The target was a bacterial DUF4406 domain-containing protein.

Target sequence: MKVYLAGPMTGYVGHNFPAFNYAAKVLRDRGFEVINPAELVEDPTKPWEYYMRRDIPLLCECEAIALLPGWTESRGADLEDSIANALGMPEIIVSDYVAPIDQHNIHGKKEPING

Starting antibody Fv, numbered sequentially along each chain: VH: EVQLVESGGGLVQPGGSLRLSCAASGFTISDYSIHWVRQAPGKGLEWVASIRLGWGSSYYADSVKGRFTISADTSKNTAYLQMNSLRAEDTAVYYCARIQVYNGIPYLGYWGQGTLVTVSS VL: DIQMTQSPSSLSASVGDRVTITCRASQSIYNSLAWYQQKPGKAPKLLIYSADTLQSGVPSRFSGSRSGTDFTLTISSLQPEDFATYYCQQSQKRIPTFGQGTKVEIK

Structure prediction before any mutation:
């Protein structure tokens, strides 16, 4: 099954790449073919529209969307999930594939807000 | 101080329409998701709809899809729930709530006091 | 959707009693769970978020815990103002879902 990995990046420590990359490994070890957007980021200073234009075609090639924790507060992940739902793509909850002791690996940390 | 004040509830006949308002103060309504949650008399809480105005996103419970429309007006800092084709099972206290985000996860941290909608012949 | 199964549906207790309410998620939500308190005629009030973290102004007699998909709200010594209905709610998916509620009544 080919899956697209969605979750929050903006405002997270390390752009949440560690959580994305960990989730991709876990899903690949289970036999999924994973499109991981974090592996494709060459310049994190590009605007949101740049990455959405790149990533929406990749999402459309997948059979399912795989959701990281915090996705509902990510503008990009929220839009990607809405597209997936409109296309009849099932949702995969990444936390279902992670052992309880390892769950912290997919829960990224937001950078501190001043004040 | 964050405050939410609902208004517009009342008695309406089946098939009728009603518009609820949620006036917000202490924050800018386009920066947060606003939710409507209802509670039928003697029953539990049921999520109805949400809007993230700054993203242009809105979502609905299946039970209200096609009949209810959530919207917001930044100039009045107010969210709305337009309820059409009302049914007896829509009878409830309607609360508006704003998210409080902790480590990327949203929780309903702020609630209004609710407005009663009664759908009865 | 993620179903939240809450138990018991009601309980009777006396002031000073230790009260335990449980909630089970139908799938993994890690710690993306809140507890709300609702008194008659009032809006729900957020008590606990992230399964175990007290909202500001909530007394320390309230506590939350997680074991897998099982979540517990504990009131260590019930006070008169704690007679209310309690709801759990998951925040893992876009559509939040609530448990059916637990009414804590005076014995």
């Amino acid at each position: 099954m080919k899956v697209y990995l969605a979750g929050p990046m903006t405002g997270y420590v390390g752009h949440n790449f560690p959580a994305f990359n960990y989730a991709a490994k876990v899903l690949r070890d289970r036999g999924f073919e994973v499109i991981n957007p974090a592996e494709l980021v060459e310049d994190p200073t590009k605007p949101w529209e740049y990455y959405m234009r790149r990533d929406i075609p990749l999402l459309c090639e997948c059979e399912a969307i795989a959701l990281l924790p915090g996705w509902t507060e990510s503008r990009g992940a929220d839009l990607e999930d809405s597209i997936a739902n409109a296309l009849g793509m099932p949702e995969i909850i990444v936390s279902d594939y992670v052992a309880p002791i390892d769950q912290h690996n997919i829960h990224g940390k937001k950078e501190p807000i001043n004040g | 101080e964050v405050q939410l004040v609902e208004s517009g509830g009342g008695l309406v006949q089946p098939g009728g329409s009603l518009r609820l308002s949620c006036a917000a103060s202490g924050f800018t309504i386009s920066d947060y998701s606003i939710h409507w949650v209802r509670q039928a008399p003697g029953k539990g809480l049921e999520w109805v709809a949400s809007i993230r105005l700054g993203w242009g996103s809105s979502y609905y419970a299946d039970s209200v899809k096609g009949r209810f429309t959530i919207s917001a007006d930044t100039s009045k800092n107010t969210a709305y729930l337009q309820m059409n084709s009302l049914r007896a099972e829509d009878t409830a206290v309607y609360y508006c709530a704003r998210i409080q985000v902790y480590n990327g996860i949203p929780y309903l941290g702020y609630w209004g006091q609710g407005t009663l909608v009664t759908v009865s012949s | 959707d993620i179903q939240m199964t809450q138990s018991p549906s009601s309980l009777s207790a006396s002031v000073g009693d230790r009260v335990t309410i449980t909630c089970r998620a139908s799938q993994s939500i890690y710690n993306s769970l809140a507890w709300y308190q609702q008194k008659p005629g009032k809006a729900p009030k957020l008590l606990i978020y992230s399964a175990d973290t007290l909202q500001s102004g909530v007394p320390s007699r309230f506590s939350g815990s997680r074991s897998g998909t099982d979540f517990t709200l504990t009131i260590s010594s019930l006070q008169p103002e704690d007679f209310a209905t309690y709801y759990c709610q998951q925040s893992q998916k876009r559509i939040p879902t609530f448990g059916q509620g637990t009414k804590v009544e005076i014995k």

All structures and binding effects described here were computed rather than measured.

## Step 1: CDR-H3 and L1

The starting design served as the template for VH G104→L, VH P106→R and VL Y30→L. VH G104 had grazed target Y12, G70 and E73, VH P106 had rested against target E73, and VL Y30 against target Q103 and H107. Judged against the template, the mutations conferred greatly diminished predicted binding. The variant could not be placed reliably on the target, leaving the cause unresolved, and it was discarded.

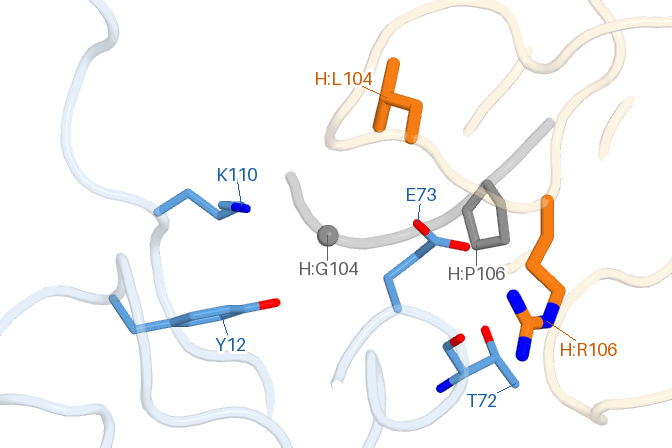
VH P106→R and G104→L overlaid on the template's pose, with old side chains gray, new ones orange, and target Y12, T72, E73 and K110 blue. Here and below, any dashes link polar atoms that lie close in one sampled model; the text goes by what most predictions agree on, which may be fewer bonds.

## Step 2: CDR-H2, L1 and L3

VH W55→N was combined with VL Q27→H and Q92→D. VH W55 had covered target E73, S74, R75 and D78. Both VL glutamines had touched target I93, Q27 only faintly, and VL Q92 had hydrogen-bonded to target W71 and S95. The resulting sequence was predicted to bind far more loosely and was dropped. No dependable structure emerged, but losing the broad indole surface may have contributed.

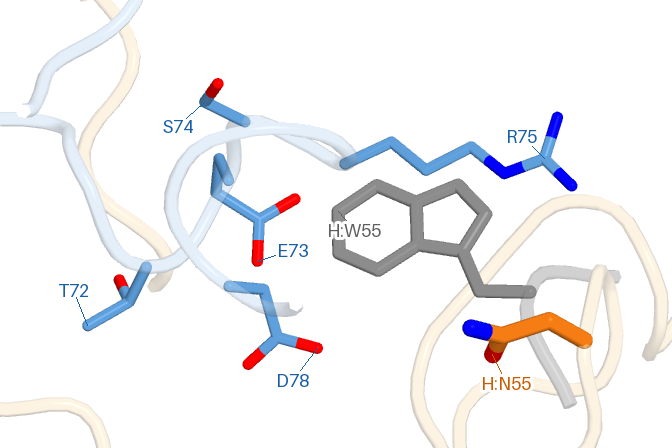
VH W55→N overlaid near target E73, S74, R75 and D78.

## Step 3: CDR-H3 and L3

VH G104→S altered the lightly engaged glycine, alongside VL K93→I and R94→V. VL K93 had formed a salt bridge with target E91 and touched target I93, while VL R94 had paired with target D78 and D81 and lain against target W71. The set was flagged for a large predicted loss of affinity and rejected. Its pose was uncertain, although neither hydrophobic replacement could have preserved those charge pairs.

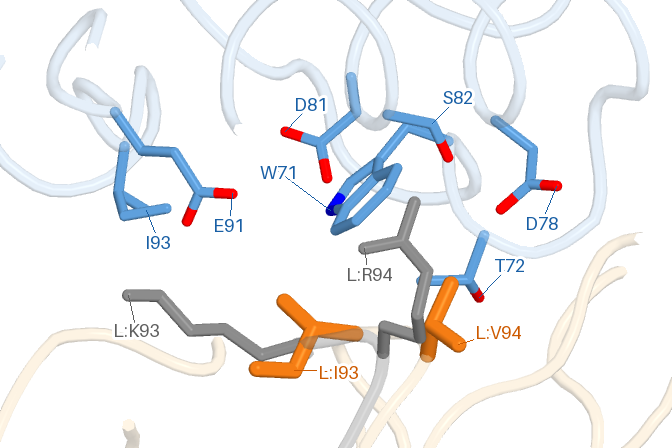
VL R94→V and K93→I overlaid near target W71, D78, D81 and E91.

## Step 4: CDR-H2 and H3

VH Y59→L replaced a hydrogen-bond partner of target D78 and S82, and VH G104→V added a side chain near target Y12 and G70. Against the target, the pair made for a much worse predicted binder, so the template stood. No convincing complex was obtained. Leucine's lack of a hydroxyl offered one possible explanation.

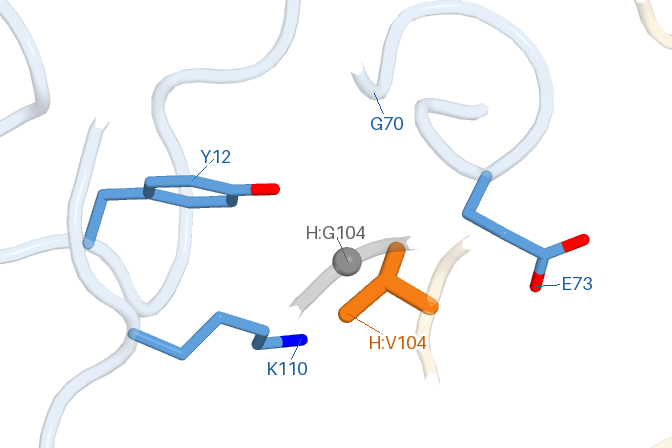
VH G104→V overlaid near target Y12, G70 and E73.

## Step 5: CDR-H2, H3 and L3

VH S57→R and G104→V accompanied VL Q92→W. VH S57 had hydrogen-bonded to target D78, VH G104 had scarcely reached the surface, and VL Q92 had engaged target W71, I93 and S95. The mutations rendered the Fv more potent in predicted binding, and it became the template.

VH R57 formed a salt bridge with target D78 and a hydrogen bond to target S82, while VH V104 settled against target Y12, G70 and H107. VL W92 gave up the bond to target S95 but kept the backbone hydrogen bond to target W71, and spread over target L67, L68, P69, W71 and I93. Elsewhere, VH N103 gained packing and a backbone hydrogen bond with target H107, and VL Y30 exchanged target Q103 for P69.

Charge pairing on an acidic helix and greater hydrophobic burial probably helped, though no mutation could be credited alone. Since VH V104 was accommodated here, VH Y59→L became the likelier cause of the loss in step 4.

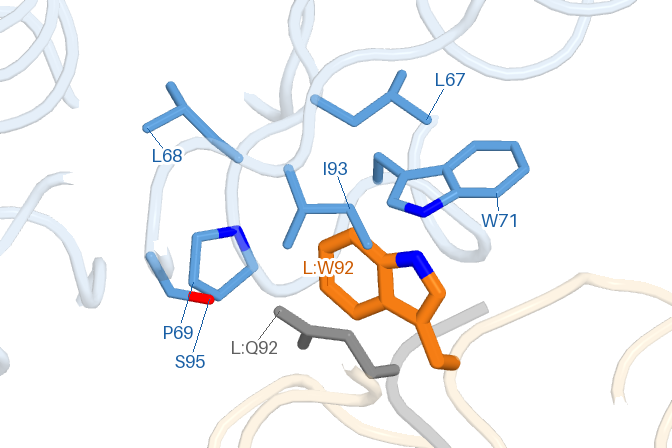
VL Q92→W beside target L67, L68, P69, W71 and I93.

## Step 6: CDR-H2 and L3

VH W55→D replaced the ring covering target E73 to R75 and D78, and VL K93→F replaced the partner of target E91. Following these mutations, the complex was predicted to be far less stable, and neither was kept. The new contacts could not be established, but the pair plausibly sacrificed packing and a salt bridge while bringing negative charge near two target carboxylates.

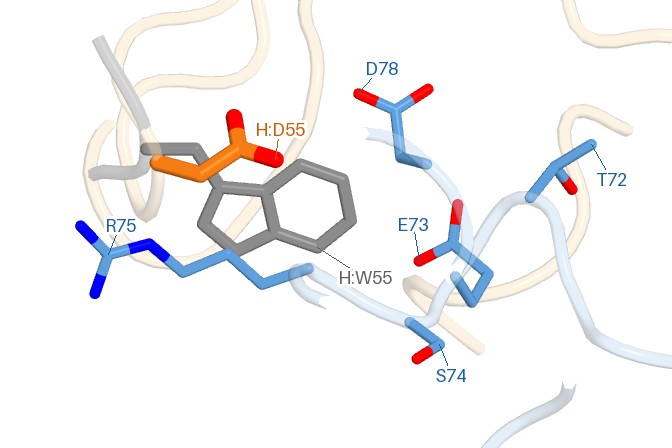
VH W55→D overlaid near target E73, S74, R75 and D78.

## Step 7: CDR-H2 and L3

VH R52→H and VL R94→I exchanged two arginines. The first had formed a salt bridge with target E73, and the second had engaged target W71, D78, D81 and S82. Relative to the template, the pair conferred sharply reduced computed binding and was abandoned. No trustworthy pose resulted. Histidine is shorter and mostly neutral, and isoleucine is nonpolar, so lost charge pairing was a likely cause.

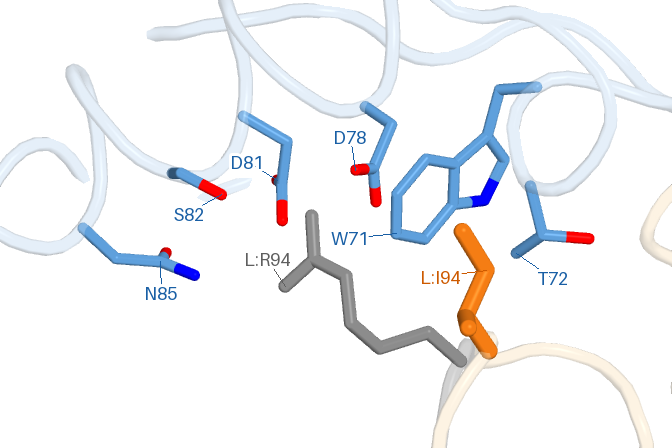
VL R94→I overlaid near target W71, D78, D81 and S82.

## Step 8: CDR-H2 and L3

VH Y59→N was paired with VL W92→I. The tyrosine had hydrogen-bonded to target D78, and the tryptophan had covered the patch around target L67, P69 and W71. The sequence containing both was expected to bind much more loosely and was set aside. Its placement was doubtful, but asparagine may have lacked the necessary reach, and isoleucine the breadth of an indole.

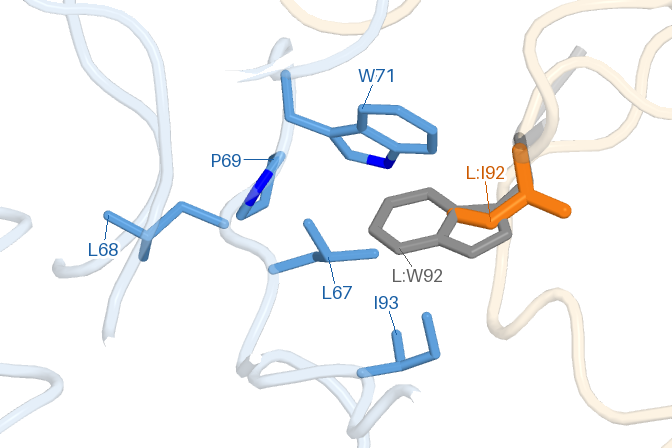
VL W92→I beside target L67, L68, P69, W71 and I93.

## Step 9: CDR-H3

VH Y102→V and N103→D changed adjacent residues. VH Y102 had made no persistent contact, whereas VH N103 had met target H107 through packing and a backbone hydrogen bond. The pair was flagged for a predicted gain in affinity and entered the template.

VH D103 lay against target H107 and hydrogen-bonded to it. VL Y30 also gained a hydrogen bond to that histidine, while VH V104 lost contact with it. A carboxylate is a good acceptor for an imidazole NH, which may explain the gain. VH V102 still had no lasting partner, so the contacts did not account for any part it played.

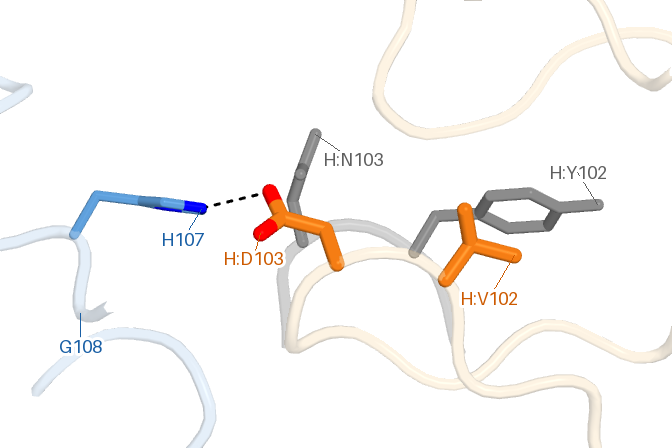
VH N103→D and Y102→V with target H107 and G108.

## Step 10: CDR-H3 and L1

VH P106→L and VL Y30→W came next. The proline had rested on target E73, and the tyrosine on target P69, S95 and H107, hydrogen-bonding to the last. The mutations rendered the Fv far less potent in modelled binding and were not retained. No clear binding geometry was found. As in step 1, removing proline may have loosened the loop, or the tyrosine's fit may have been hard to replace.

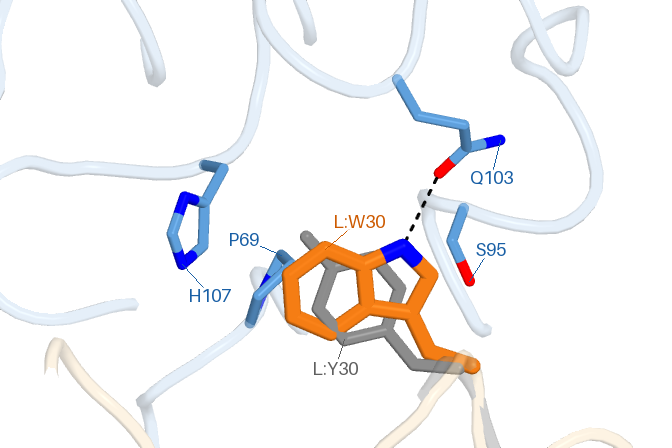
VL Y30→W beside target P69, S95, Q103 and H107.

## Step 11: CDR-H2 and L1

VH R57→N replaced the arginine engaging target D78 and S82, and VL S28→N replaced a serine hydrogen-bonded to target D96. After these changes, the modelled complex was much less stable, and the template was kept. Although the new contacts were unresolved, a short, neutral amide could not have reproduced the arginine's salt bridge, which probably mattered.

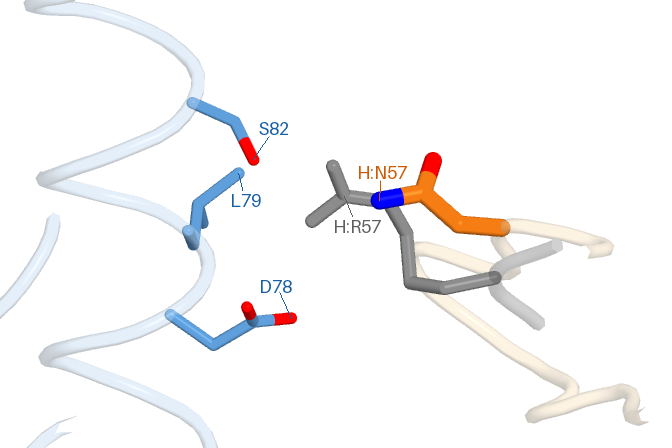
VH R57→N beside target D78, L79 and S82.

## Step 12: CDR-H3 and L1

VH V104→T was introduced with VL S28→Q. The valine had nestled against target Y12 and G70, and the serine had bonded to target D96. Compared with the template, the pair conferred much weaker predicted binding and was discarded. No reliable model of its contacts emerged. Threonine may have been too polar for the site, or glutamine too long for the serine's bond.

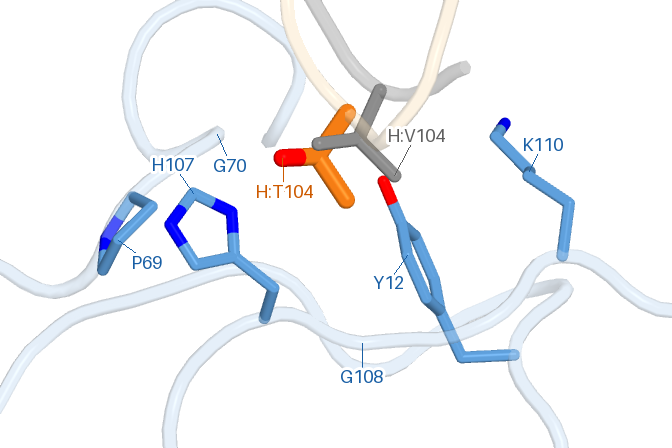
VH V104→T beside target Y12, G70 and H107.

## Step 13: CDR-H2 and L3

VH W55→K replaced the indole over target E73 to R75 and D78, while VL S91→T enlarged a residue that had brushed target T72. This sequence was computed to bind far less tightly, adopted no well-defined pose and was dropped. Neutral, acidic and basic replacements of VH W55 had now all accompanied large losses, suggesting a need for its ring, although none was tested alone.

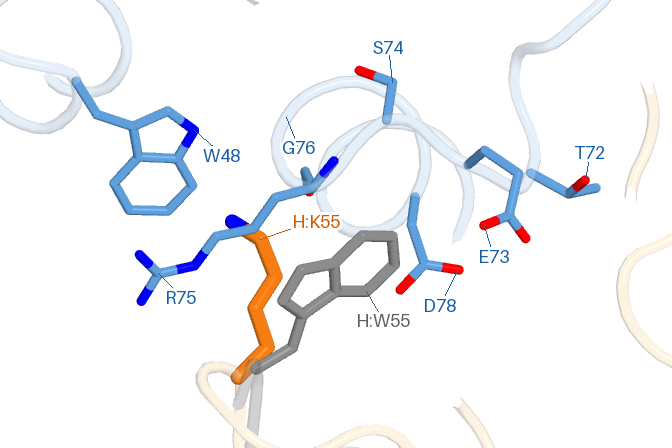
VH W55→K overlaid near target E73, S74, R75 and D78.

## Step 14: CDR-L1 and L3

VL S28→R and S91→W enlarged two serines, the first bonded to target D96 and the second just reaching target T72. The prediction flagged a large loss of affinity, and the template remained. With no credible pose to inspect, crowding by the bulkier side chains was only a conjecture.

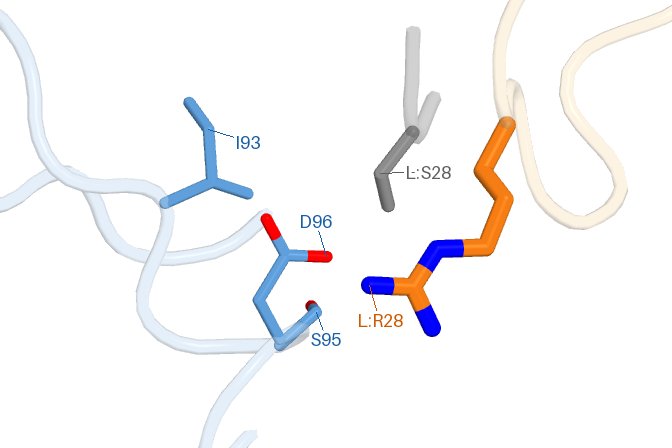
VL S28→R beside target I93, S95 and D96.

## Step 15: CDR-H3

VH I99→N, V104→L and P106→Q were made together. The isoleucine had skimmed target E73, the proline had pressed against it, and the valine had contacted target Y12 and G70. The combination made for a far worse predicted binder and was rejected. Its contacts could not be assigned, but three changes within one loop may have disturbed its shape.

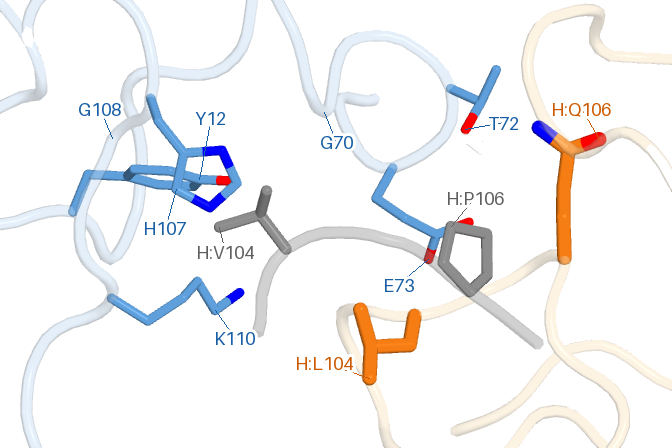
VH V104→L and P106→Q overlaid near target Y12, G70 and E73.

## The resulting design

The best design arose in step 9 and carried VH S57→R, Y102→V, N103→D and G104→V with VL Q92→W. Its predicted binding was far better than that of the starting Fv, and its interface was modelled with moderate confidence.

Final sequence: VH: EVQLVESGGGLVQPGGSLRLSCAASGFTISDYSIHWVRQAPGKGLEWVASIRLGWGRSYYADSVKGRFTISADTSKNTAYLQMNSLRAEDTAVYYCARIQVVDVIPYLGYWGQGTLVTVSS VL: DIQMTQSPSSLSASVGDRVTITCRASQSIYNSLAWYQQKPGKAPKLLIYSADTLQSGVPSRFSGSRSGTDFTLTISSLQPEDFATYYCQQSWKRIPTFGQGTKVEIK

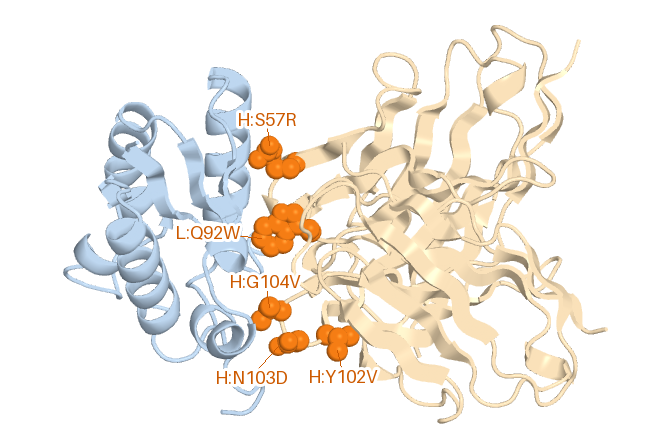
The final complex, with the target pale blue, the binder pale orange and side chains that differ from the start shown as orange spheres.

Because mutations always came in groups, the preferences at single positions remained inferences. The predictions favored long, basic side chains opposite the target's acids: VH R52 at target E73, VH R57 at target D78, VL R94 at target D78 and D81, and VL K93 at target E91. They also favored broad aromatic packing, from VH W55 over target E73 to R75 and from VL W92 around target L67, P69 and W71, with compact nonpolar residues at VH V104 and P106. Hydrogen bonds completed the interface, linking VH Y59 to target D78, VL S28 to target D96, and both VH D103 and VL Y30 to target H107. The predictions disfavored combinations that removed the basic residues, replaced the contacting aromatics or VH P106, or enlarged VL S28 or S91.